The target is the THUMP domain of a probable tRNA sulfurtransferase from Streptococcus pyogenes. The site lies mainly on two helices, with an adjoining strand and loops, and the binder is a 122-residue nanobody. All structures and outcomes described here are computed predictions, not experimental measurements.

Target sequence: QPIVEALKLVFGVQALSPVYKLEKSVPLLVTAVQDIMTSLYRDGLTFKIATKRSDHAFELDSRELNSLLGGAVFEVLPNIQAQMKHPDVTLKVEIRDEAAYISYEE

Starting binder: EVQLLESGGGEVQPGGSLRLSCAASGFTFSDSYMSWYRQAPGKQREWVSTINYRGAAIYAESVKGRFTISRDNAKNTLYLQMSSLRAEDTAVYYCAKVPRLTGTGLDYTLSWGQGTLVTVKP

Residues are numbered sequentially along each chain, not by an antibody scheme. Each trial makes one substitution in the best design so far, called the baseline, and is compared with it.

The predicted outcome of R100F is a large loss of binding. In CDR3, Arg100 rests against target Thr31 and forms a salt bridge with target Asp35. The variant has no reliable pose, plausibly because phenylalanine cannot pair with the carboxylate.

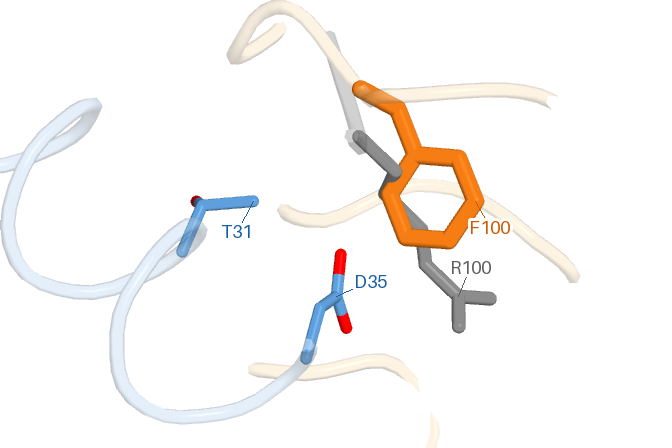
R100F near target Thr31 and Asp35, overlaid on the baseline pose, with the old side chain gray, the new one orange and target residues blue. Dashes in these pictures mark polar contacts in a single prediction; the description keeps to bonds found in a majority of the models.

G103Y likely disfavors complex formation. Gly103 in CDR3 has no consistent target contact, and the tyrosine variant cannot be placed with confidence. A bulky ring may be hard to accommodate here, but the contacts give no explanation.

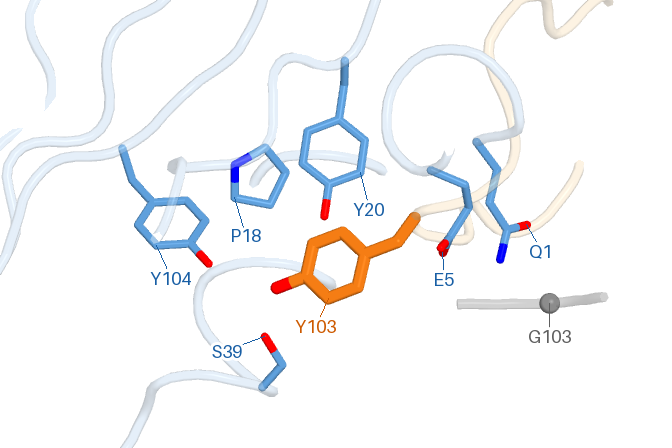
G103Y overlaid on the baseline pose, with target residues including Pro18, Tyr20 and Ser39.

The Y33K variant is predicted to associate far less readily than the baseline. Tyr33 in CDR1 lies against target Thr31 and Gln34 and hydrogen-bonds to Gln34 and Asp35. Lysine yields no dependable pose, suggesting that a flexible cation cannot replace the ring, even near an acidic residue.

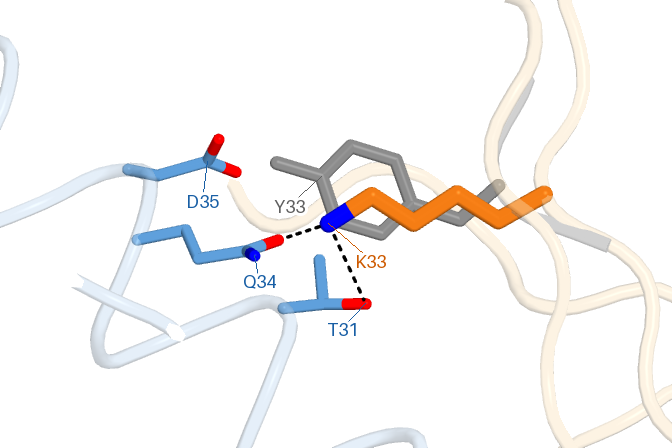
Y33K with target Thr31, Gln34 and Asp35.

Bearing G103R, the binder has about the same predicted affinity, and the baseline is kept. Like glycine, arginine finds no lasting partner. Changes elsewhere may offset one another: for example, binder Thr50 gains contact with target Pro27 while binder Ser35 loses it.

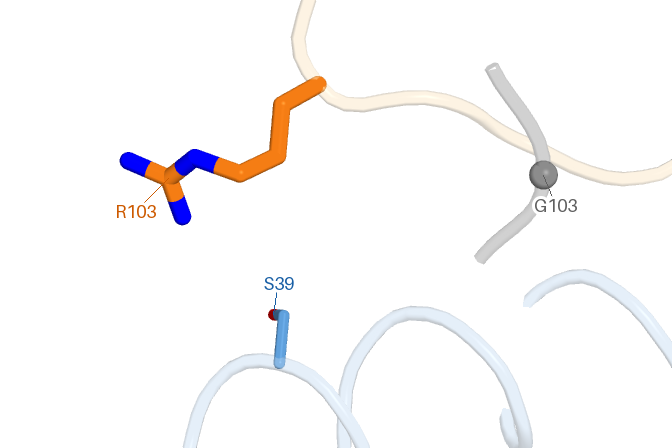
G103R near target Ser39, with the baseline binder overlaid on the variant's pose.

The modelled binding of the N52L variant is judged worse. Asn52 in CDR2 only grazes target Gln34 and Val76, and the variant's placement is uncertain. A small polar group may suit this position better, though such light contacts are weak evidence.

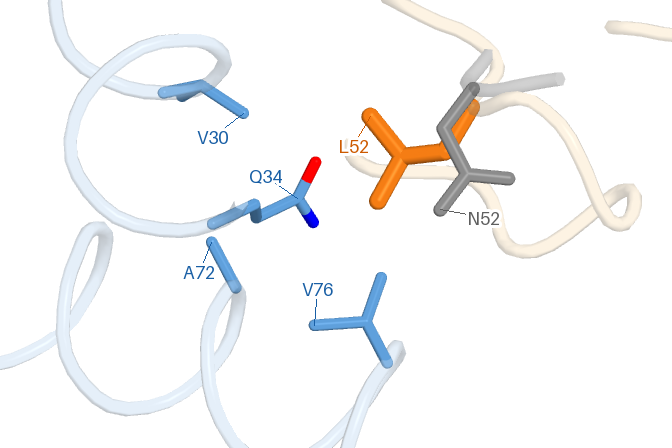
N52L overlaid on the baseline pose, with target Val30, Gln34, Ala72 and Val76.

The Y33F variant, set against the baseline, is a weaker predicted binder. Phenylalanine keeps the ring but lacks the hydroxyl for hydrogen bonding to target Gln34 and Asp35. No clear pose emerges, which suggests that the ring alone is insufficient.

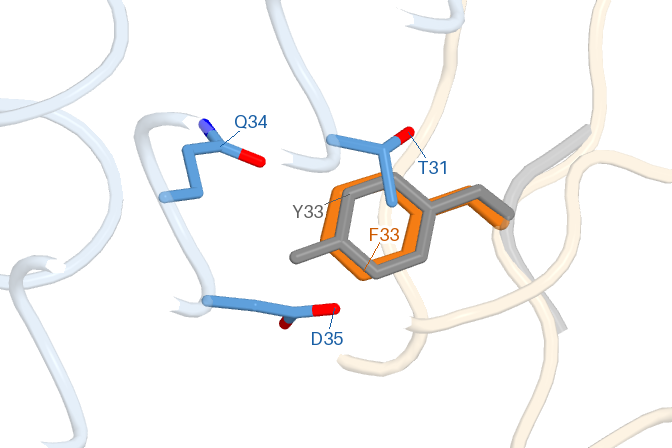
Y33F with target Thr31, Gln34 and Asp35.

The computed outcome of P99N is a gain in binding, and the variant becomes the baseline. Pro99 in CDR3 touches target Leu28, whereas Asn99 has no persistent contact. The pose shifts: binder Val98 reaches target Thr31, and binder Leu106 meets target Lys21 and Leu22. Binder Leu101 gives up packing against target Tyr20 and Ala32 and a backbone hydrogen bond to Asp35. Removing proline's backbone constraint may let the loop settle more favorably.

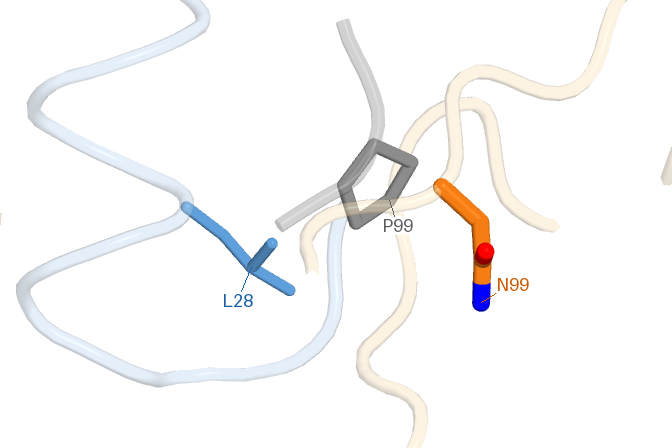
P99N with target Leu28.

T109S likely disfavors complex formation strongly. Thr109 in CDR3 sits against target Glu23, and the serine variant has no reliable pose. Since serine retains a hydroxyl, threonine's methyl group may matter for packing or loop shape.

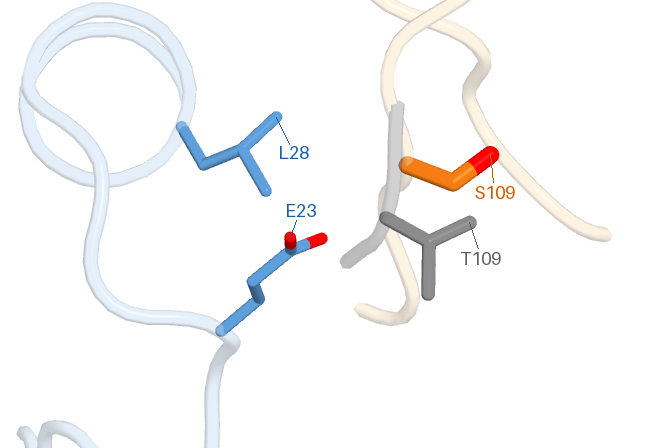
T109S with target Glu23 and Leu28.

The L106P variant is expected to associate much less readily. Leu106 in CDR3 lies along target Lys21, Leu22 and Glu23. Proline leaves the placement unresolved, perhaps because it both shortens the nonpolar side chain and restricts the backbone beside the target strand.

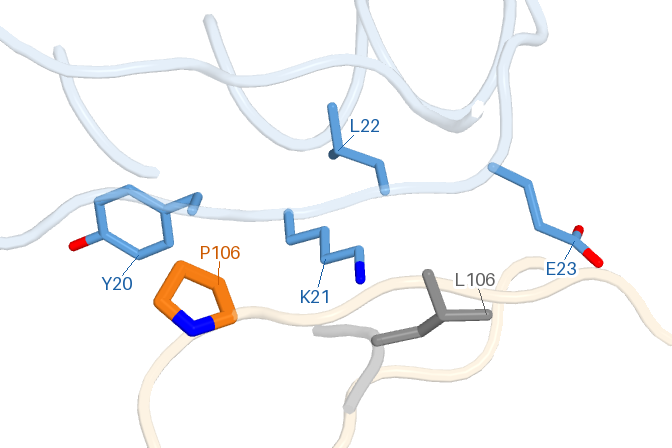
L106P overlaid on the baseline pose, with target Tyr20, Lys21, Leu22 and Glu23.

Bearing Y33F, now alongside Asn99, the binder is predicted to bind far less strongly. In this baseline, Tyr33 still contacts target Thr31 and Gln34 and hydrogen-bonds to the latter. The variant again lacks a dependable pose, consistent with a need for the hydroxyl.

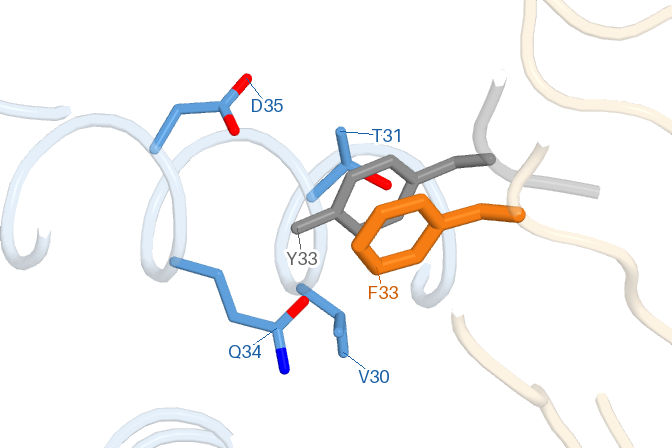
Y33F with target Val30, Thr31, Gln34 and Asp35.

Compared with the baseline, the R100Q variant is judged worse in predicted binding. Glutamine is polar but neutral, so it cannot preserve the salt bridge from binder Arg100 to target Asp35, and its pose is uncertain. Together with R100F, this points to a role for the positive charge.

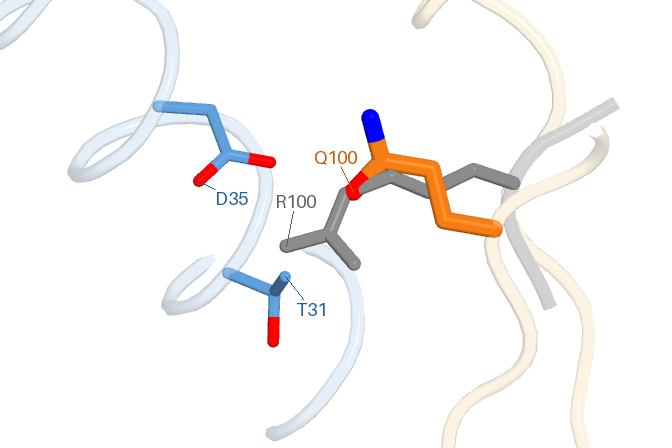
R100Q with target Thr31 and Asp35.

The T109M variant is modelled as a much weaker binder. Methionine replaces the compact threonine beside target Glu23 with a long, flexible chain, and no clear pose results. Both replacements tried here lack threonine's β-branch, so its shape may be what fits.

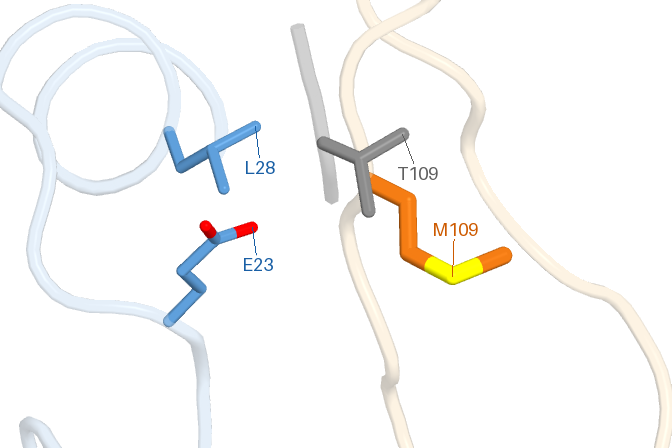
T109M with target Glu23 and Leu28.

The expected outcome of S35K is a large loss of binding. Ser35 in CDR1 meets target Pro27, which binder Tyr37, Trp47 and Val98 also surround. The variant cannot be placed reliably, and a long, charged side chain probably has no room in this largely nonpolar cluster.

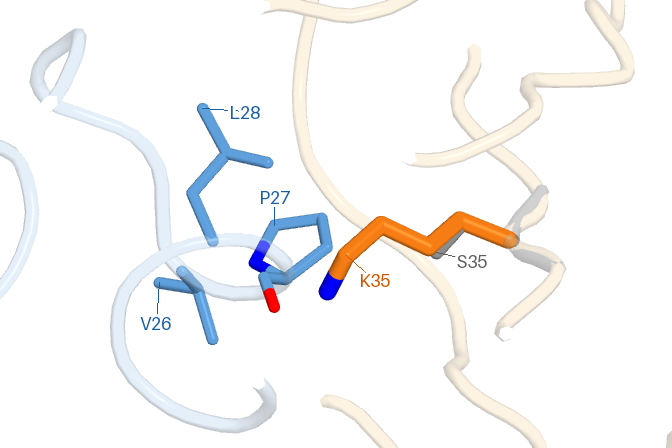
S35K overlaid on the baseline pose, with target Val26, Pro27 and Leu28.

R54A likely disfavors complex formation. Neither Arg54 in this baseline's CDR2 nor the alanine holds a steady target contact. A backbone hydrogen bond from binder Leu110 to target Glu23 disappears, but the local contacts do not explain the result.

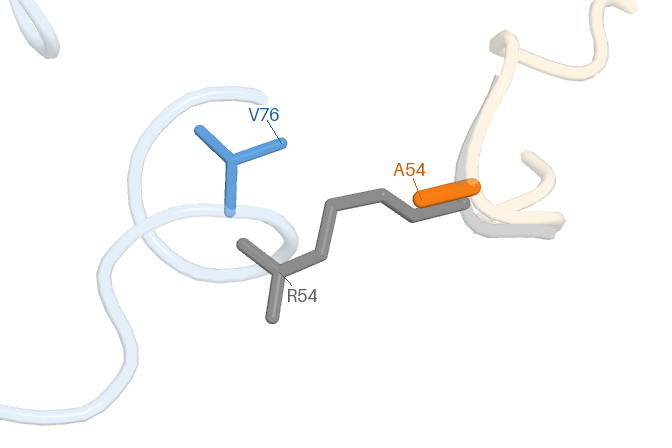
R54A near target Val76.

The I58F variant is predicted to associate far more readily and becomes the baseline. Ile58 in CDR2 contacts target Val30 and Leu68, while Phe58 contacts Val30 and Ala72. The broader ring may better cover this nonpolar patch between the helices. Hydrogen bonds also appear from binder Asn52 to target Gln34 and Glu75, and from the binder's Trp47 backbone to target Glu59. Binder Thr109 loses its packing against target Glu23, and binder Leu110 its hydrogen bond to that residue.

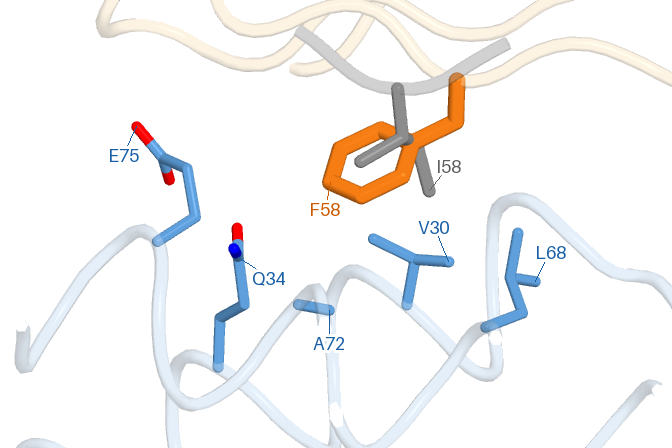
I58F with target Val30, Gln34, Leu68, Ala72 and Glu75.

Bearing Y33S, the binder is computed to bind far less strongly. Serine only brushes target Thr31, giving up tyrosine's packing and its hydrogen bond to target Gln34. Target Glu75 also loses a hydrogen bond with binder Asn52 and a salt bridge with binder Arg54. A hydroxyl apparently needs the ring's reach and surface to be useful here.

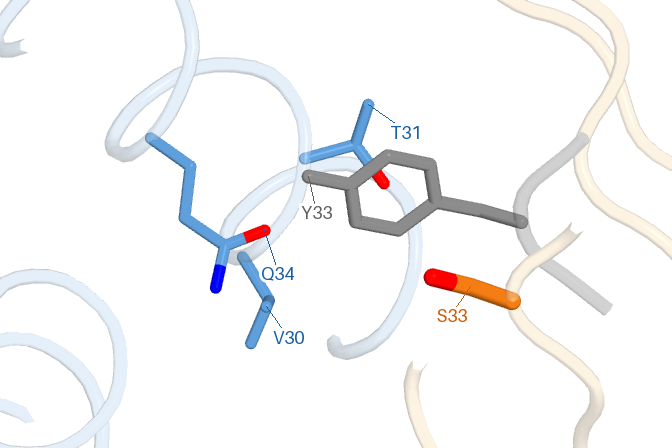
Y33S with target Val30, Thr31 and Gln34.

The modelled binding of the S35A variant is judged better, and the substitution is carried forward. Alanine lies against target Pro27 just as serine does, so the contacts alone do not explain the gain. A small nonpolar side chain plausibly suits the proline ring better than a hydroxyl or a bulky lysine.

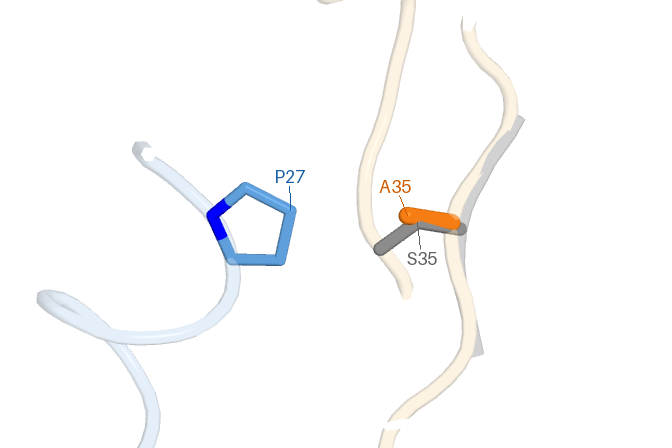
S35A with target Pro27.

The best design overall is S35A/I58F/P99N, with far better predicted binding than the start and a confidently modelled interface.

Final binder: EVQLLESGGGEVQPGGSLRLSCAASGFTFSDSYMAWYRQAPGKQREWVSTINYRGAAFYAESVKGRFTISRDNAKNTLYLQMSSLRAEDTAVYYCAKVNRLTGTGLDYTLSWGQGTLVTVKP

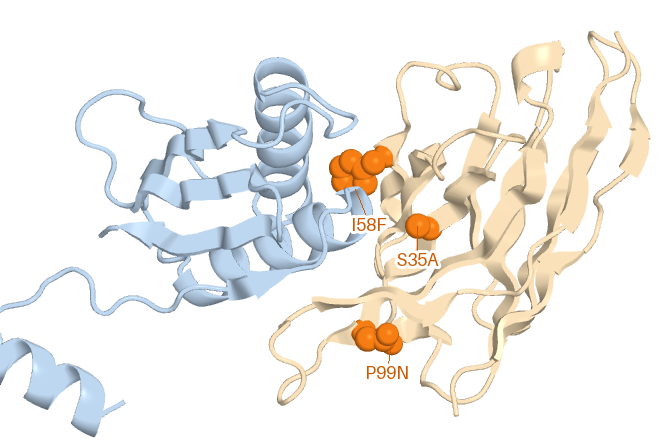
The final complex, with the target pale blue, the binder pale orange and the side chains changed by S35A/I58F/P99N as orange spheres.

The predictions favor a binder that covers the target's nonpolar helical surface and pairs with the polar residues beside it. Target Pro27 is best met by a small alanine at binder position 35, surrounded by Tyr37, Trp47, Thr50 and Val98. Target Val30 and Ala72 favor phenylalanine at binder position 58. Binder Tyr33 appears to need both ring and hydroxyl to engage target Gln34, and binder Arg100 supplies a positive charge for target Asp35. Binder Asn52 and Arg54 provide polar partners for target Glu75.

In CDR3, the predictions prefer asparagine to proline at position 99, with Leu106 and Thr109 retained. Binder residues 106 to 110 then run along target Tyr20 to Glu23, with binder Asp107 and Tyr108 forming backbone hydrogen bonds to target Lys21 and Glu23. The changes to avoid are lysine at binder position 35, tyrosine at 103, proline at 106, leucine at 52, loss of either Arg54 or Arg100, and even conservative replacements of Tyr33 or Thr109.